The starting design was a 92-residue minibinder modelled against a DNA-binding protein from Sphingomonadaceae. All structures and outcomes here came from computation, with no assay behind them.

Target sequence: MSFVEANPGQAVFRLSMEGVEQIDASFASEAIVELVRRYRCNKGICLVDLLDPELRFNIDLAAARVNVPVAIWNGNVIEMIGGQPSQGNREALEYALKRPYARAAELADTLSLSIANASTKFKQLWEQGFLMRSESAADSGGVEFLYRRIG

Starting binder: SFLLSEADLREALRYPRYIELDIPAKARGADQIIIRYIIRKGRLPSQSVRAFRNGRRLSDAESRRIVDAWLRDQQGPGASERVMLELARAAQ

Backbone model:
Amino acid sequence: MSFVEANPGQAVFRLSMEGVEQIDASFASEAIVELVRRYRCNKGICLVDLLDPELRFNIDLAAARVNVPVAIWNGNVIEMIGGQPSQGNREALEYALKRPYARAAELADTLSLSIANASTKFKQLWEQGFLMRSESAADSGGVEFLYRRIG
Amino acid sequence: SFLLSEADLREALRYPRYIELDIPAKARGADQIIIRYIIRKGRLPSQSVRAFRNGRRLSDAESRRIVDAWLRDQQGPGASERVMLELARAAQ
Repeated sequence: MSFVEANPGQAVFRLSMEGVEQIDASFASEAIVELVRRYRCNKGICLVDLLDPELRFNIDLAAARVNVPVAIWNGNVIEMIGGQPSQGNREALEYALKRPYARAAELADTLSLSIANASTKFKQLWEQGFLMRSESAADSGGVEFLYRRIG
Repeated sequence: SFLLSEADLREALRYPRYIELDIPAKARGADQIIIRYIIRKGRLPSQSVRAFRNGRRLSDAESRRIVDAWLRDQQGPGASERVMLELARAAQ
């Protein structure tokens, strides 16, 4: 059993790009994007220390070509590059990125949506690789999904 | 990714300076475990560990005990060494 397979769900894998400046930017970008694509909905894979603008541009381009979102953290600031959300889901994503955790009911209250509509938006964002998801106890006593930023 | 072919894994992991795992799982008095593997060409990765309880970082000695025990629980005896070897092979 591989190390990655042994840690399903909420684990975050941060890949430091410090000192990766040159080179084989196009090959490196494609390999990293494929890793992120492969583990969508499974692990939170994000990039840190991505300071080289040319490398960032290459990763952004490679990820966008295959519609894969990639989370980048510089310090405490998250940014999503590559694939972008649908217009209808953009506001839900922006809401989720401003906080560590979000619930569909909270989104519904904030955006004046039905809970069902808000839940669909977050589910789509999770399926497309913009957010992580786990189960949590609902205030009403049931089980609901808890969405979080990747990273 | 350990789900990728060995060749693809090697390509994907050739470039990072380090890989950091952040695991929000309760284990032996901790509620968060962070394991960093610093990638070194031609050598085993360097490992550093941190464990937290209620937002407070535990001592280095306690963090190491917790992480080593957690790895054993997940992947059996010698797990820490096997993970190091797996990452070294992937990074070549």

The binder's first strand ran alongside a target strand, with backbone hydrogen bonds from R17, Y18, E20 and D22 to target S16, R14 and V12. Binder E20 and D22 also formed salt bridges with target R14. The binder's first helix laid A12 and Y15 against target A28, A31 and L35, while its N-terminal loop and later helices touched the target's N-terminal region. Each variant altered the binder and was compared with the parent sequence, the best design up to that point.

With L21->F applied, predicted binding stayed about the same. The leucine, in the paired strand, had packed on target F3 and F13. Phenylalanine kept only F13, but the pose shifted and binder D8 reached target L35 and Y39, perhaps offsetting the loss. The parent sequence was kept.

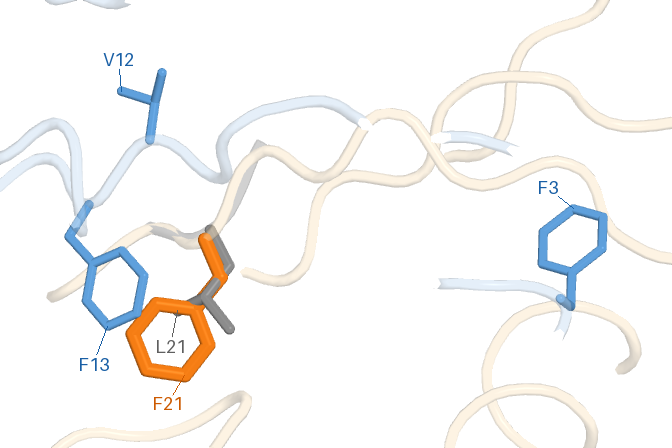
L21->F near target F3, V12 and F13, with the old side chain gray, the new one orange and target residues blue. Dashes in these pictures mark polar contacts in a single prediction; only those that persist from model to model count as bonds in the text.

Edited by E11->Q, the binder was expected to bind about as strongly as before. The glutamate in the first helix had only grazed target A31, whereas glutamine packed on it and hydrogen-bonded to its backbone. The pose shifted and binder R17 left target E18, so the local gain may have been cancelled elsewhere. The substitution was not adopted.

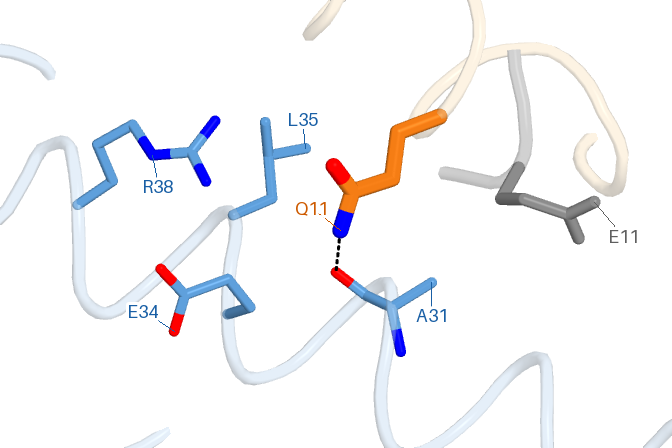
E11->Q beside target A31, E34, L35 and R38.

The I19->V variant was predicted to associate about as readily as the parent sequence. Both branched, strand-friendly side chains packed on target L15, which probably explains why losing a methyl group mattered little despite a shift in pose. Isoleucine stayed.

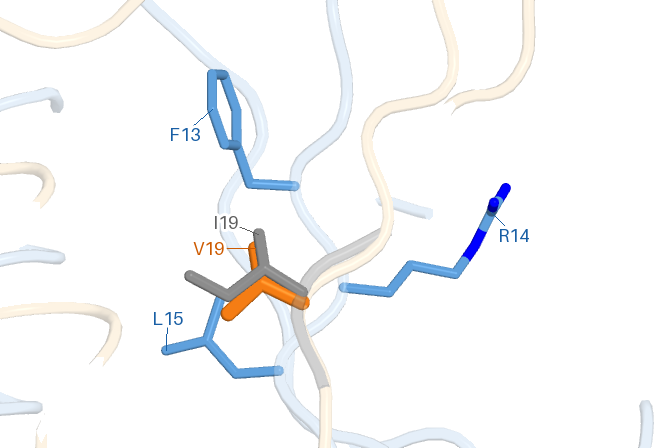
I19->V with target F13, R14 and L15.

When R17->E + D22->K was applied, predicted binding weakened sharply. The model could no longer place the binder with confidence. Binder R17 had packed on target E18, and D22 had formed a salt bridge with target R14. Both reversals would bring like charges together along the paired strands, a plausible cause, though neither was tested alone. The pair was discarded.

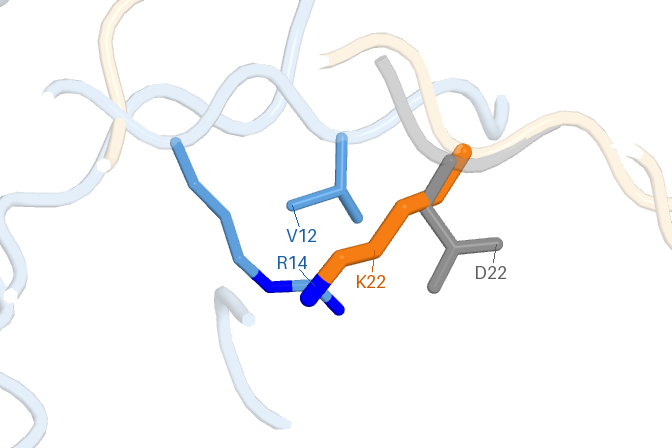
D22->K near target V12 and R14, with the variant laid onto the earlier design's pose.

With Q75->I, the binder was expected to hold the target about equally well. The glutamine in the second helix had rested on target F3 and A6, while isoleucine only brushed F3. That contact therefore seemed to contribute little, and the parent sequence remained.

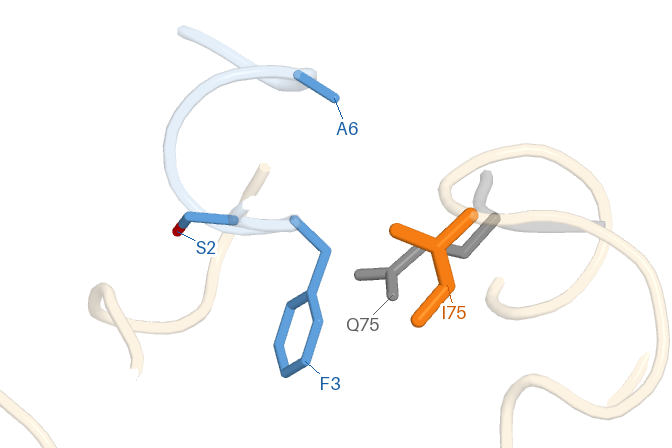
Q75->I near target S2, F3 and A6.

The Y15->N variant was predicted to associate far less readily. At the end of the first helix, tyrosine had covered target A28. Asparagine touched target V20 instead, and neighbouring binder P16 lost its packing on target L15. A small polar side chain was probably a poor cover for this nonpolar surface, and tyrosine was retained.

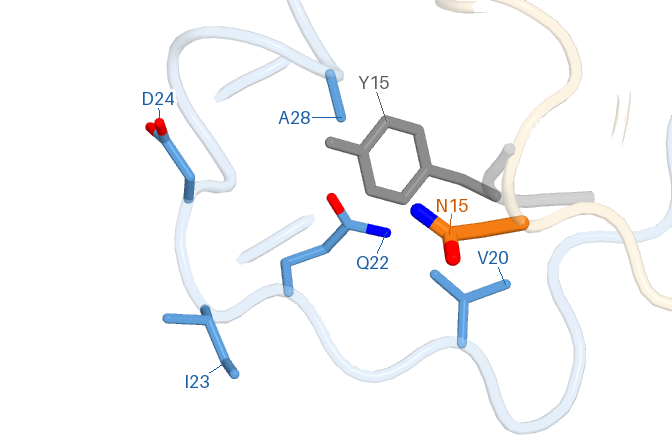
Y15->N among target V20, Q22, I23, D24 and A28.

Applying P16->A + D73->R strengthened the predicted interaction. Proline, in the loop leading into the paired strand, had packed on target L15, which alanine touched only lightly. Position 73, in the second helix, made no steady target contact before or after. The pose shifted, bringing binder L4 onto target F13 and K43 and the backbone of binder S5 into a hydrogen bond with target Y39. A more flexible loop may have allowed this reseating, but the two effects could not be separated. This variant became the parent sequence.

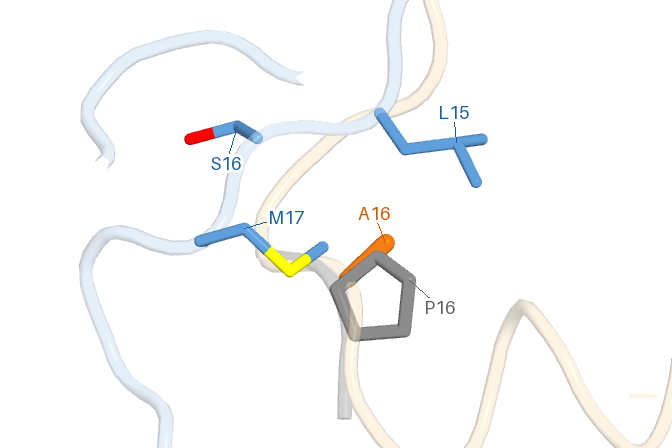
P16->A beside target L15, S16 and M17.

Edited by L3->I, the binder was expected to bind less strongly. In the N-terminal loop, leucine had only skimmed target F13 and K43, and isoleucine packed on both. The added contact did not explain the decline, and leucine stayed.

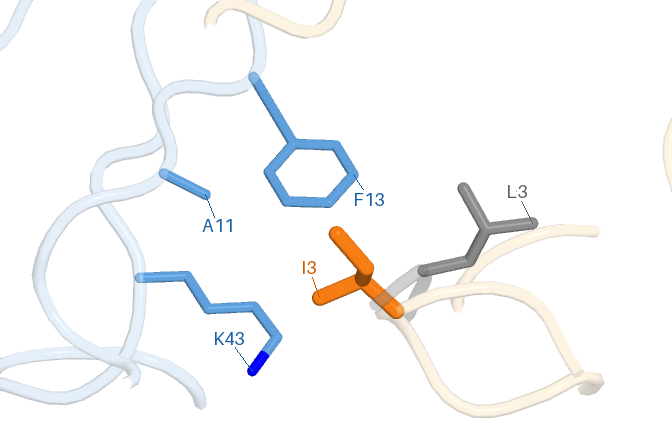
L3->I near target A11, F13 and K43.

The A12->E variant was predicted to associate less readily than the parent sequence. Alanine in the first helix had sat lightly against target L15 and L35. Glutamate pressed on both, while binder S5 lost its hydrogen bond to target Y39 and binder Y15 slipped off target A31. A larger, charged group between leucines likely disturbed the seating of the helix, and it was dropped.

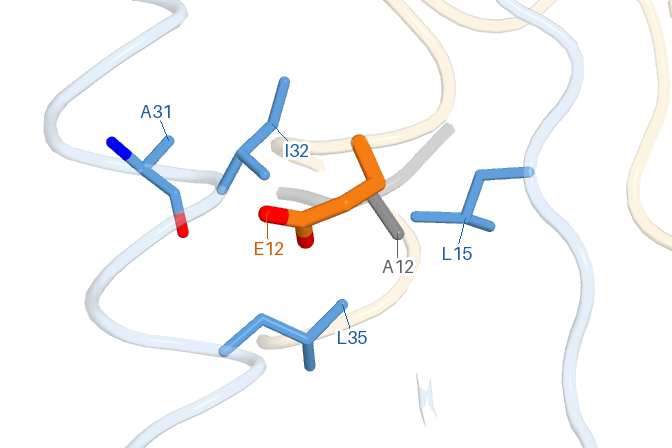
A12->E among target L15, A31, I32 and L35.

When A30->G was applied, predicted binding strengthened. Neither residue at this site in the second strand made steady contact with the target, so any effect was presumably indirect. Binder S1 gained a backbone hydrogen bond to target K43, and binder F2 and L4 reached target P8 and I45, although binder Y18 left target V48. The substitution was carried forward.

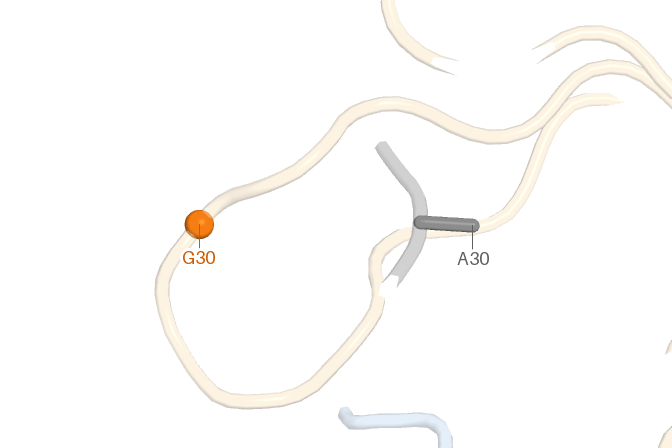
A30->G, with the old binder laid onto the new pose and no target residue close enough to draw.

With L4->M + Y15->G, the binder was expected to hold the target less tightly. Methionine kept the leucine's packing on target F13, Y39 and I45 but missed K43. Tyrosine had by then covered target F27, A28 and A31, and glycine left only glancing contacts. Losing the ring was a likely contributor, given Y15->N, though methionine's share was unknown. Neither substitution was kept.

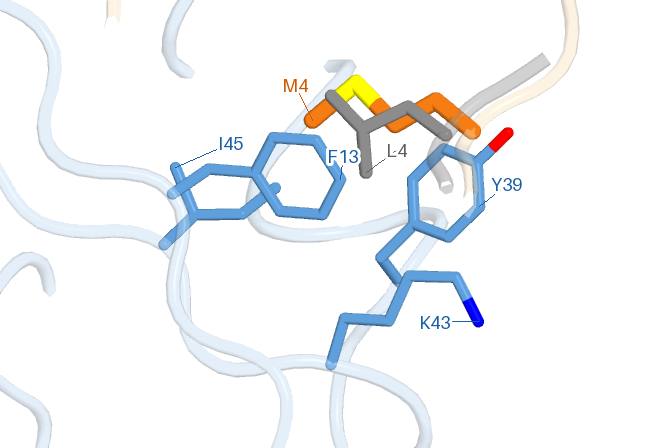
L4->M with target F13, Y39, K43 and I45.

The I19->P + L21->Q variant was predicted to associate far less readily, and no reliable pose emerged. Both original residues had packed on target F13, and I19 also on target L15. Proline tends to break a strand, and glutamine put a polar group on its hydrophobic face. Either could have undone the pairing, and both were rejected.

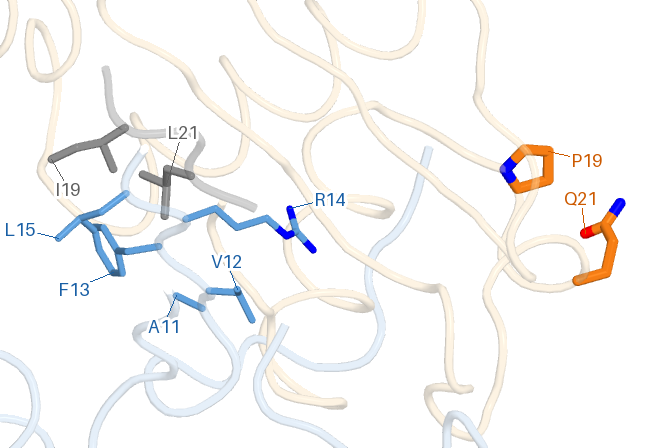
I19->P + L21->Q along target A11 to L15, with the variant laid onto the earlier design's pose.

Applying A12->L weakened the modelled interaction. Leucine packed on target L15 and L35, which alanine had merely grazed, but binder E11 moved from target A31 to L35 and binder R17 lost its salt bridge with target E18. Since charged and hydrophobic replacements both fared worse, size seemed the common problem. Alanine remained.

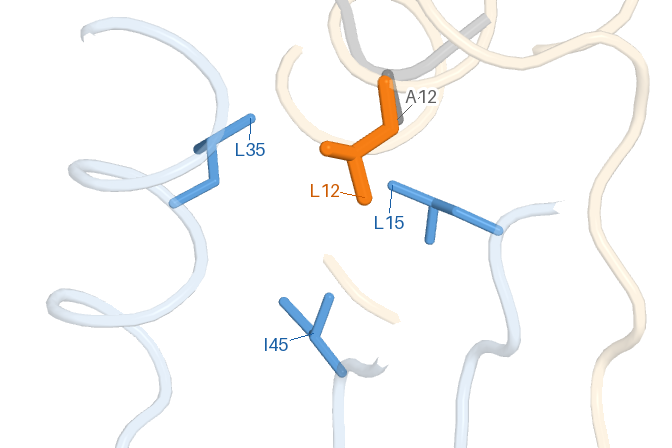
A12->L near target L15, L35 and I45.

Edited by P24->Y, the binder was expected to bind more strongly. Proline, at the far end of the paired strand, had simply packed on target Q10. Tyrosine formed a backbone hydrogen bond with Q10, laid its ring on target V12 and hydrogen-bonded to target R14. Unlike proline it has a backbone NH, and the extended pairing probably outweighed the contacts that binder A25 and K26 lost with target F3 and V4. This variant became the parent sequence.

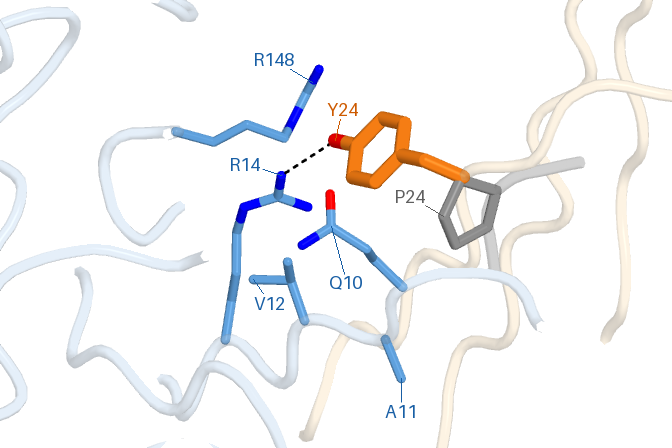
P24->Y with target Q10, A11, V12, R14 and R148.

The L9->Y variant was predicted to associate less readily. Both side chains packed on target F13 from the first helix, but with tyrosine present, binder L4 lost target K43 and I45. The bulkier ring may have crowded its neighbour away from that site. Leucine was retained.

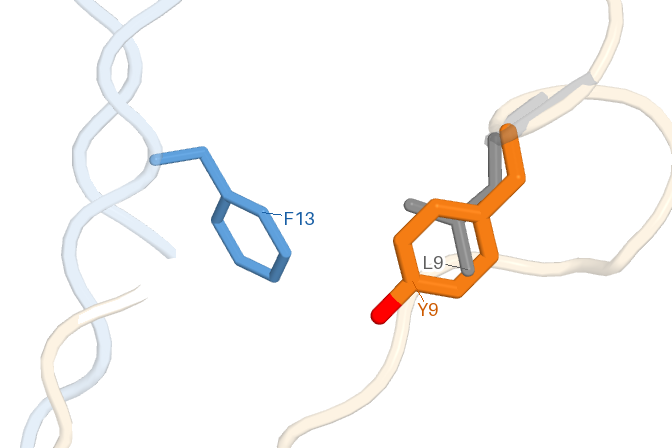
L9->Y against target F13.

When F2->T was applied, predicted binding weakened. Both residues, in the N-terminal loop, touched target A11, F13 and K43 only faintly, so local contacts offered no explanation. Farther away, binder E11 left target A31 and binder Y18 lost its hydrogen bond to target D49. The substitution was not kept.

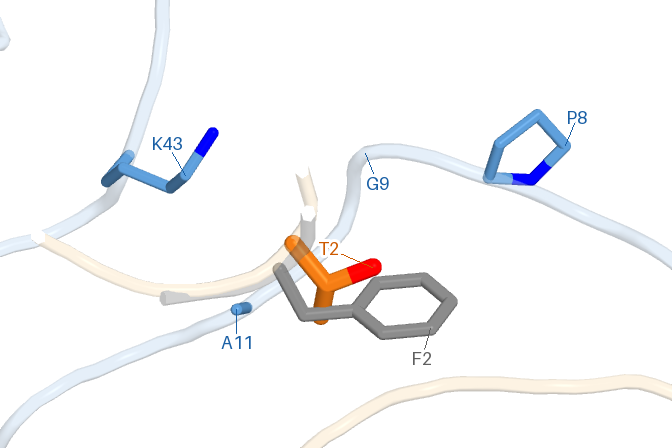
F2->T near target P8, G9, A11 and K43.

The best design carried P16->A + A30->G + D73->R + P24->Y. Its interface was modelled with confidence, and its predicted binding was far stronger than that of the starting design.

Final binder: SFLLSEADLREALRYARYIELDIYAKARGGDQIIIRYIIRKGRLPSQSVRAFRNGRRLSDAESRRIVDAWLRRQQGPGASERVMLELARAAQ

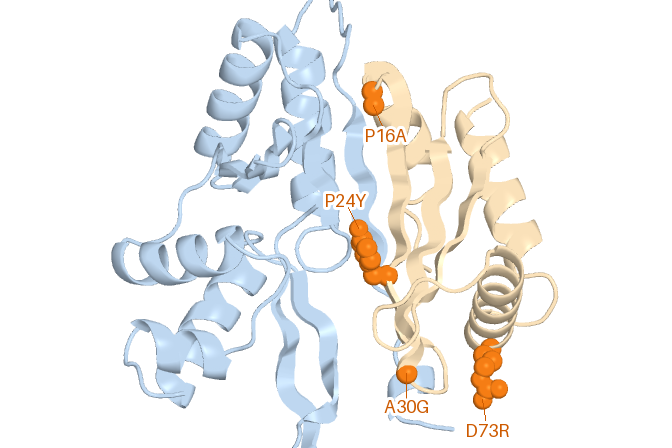
The final complex, with the target pale blue, the binder pale orange and side chains that differ from the start shown as orange spheres.

The predictions favored a binder that paired an unbroken strand, positions 17 to 24, with target Q10 to S16. One face offered hydrophobic residues at 19 and 21 to target F13 and L15, with valine at 19 and phenylalanine at 21 tolerated. The other offered acidic E20 and D22 and the tyrosine at 24 to target R14, with binder R17 beside target E18 and binder Y18 bonded to target D49.

Beside the strand, the predictions favored leucine at binder 4 against target F13, Y39, K43 and I45, leucine at 9 on target F13, small alanine at 12, and a large ring at 15 over target A28 and A31. Binder D8 added a salt bridge with target R38, though it was never varied. The changes to avoid were extra bulk at 9 or 12, small side chains at 2 or 15, isoleucine at 3, paired charge reversals at 17 and 22, and proline combined with a polar residue on the strand's hydrophobic face. Closer packing at the substituted position was not enough by itself, and the effect on the rest of the modelled interface often seemed to matter more.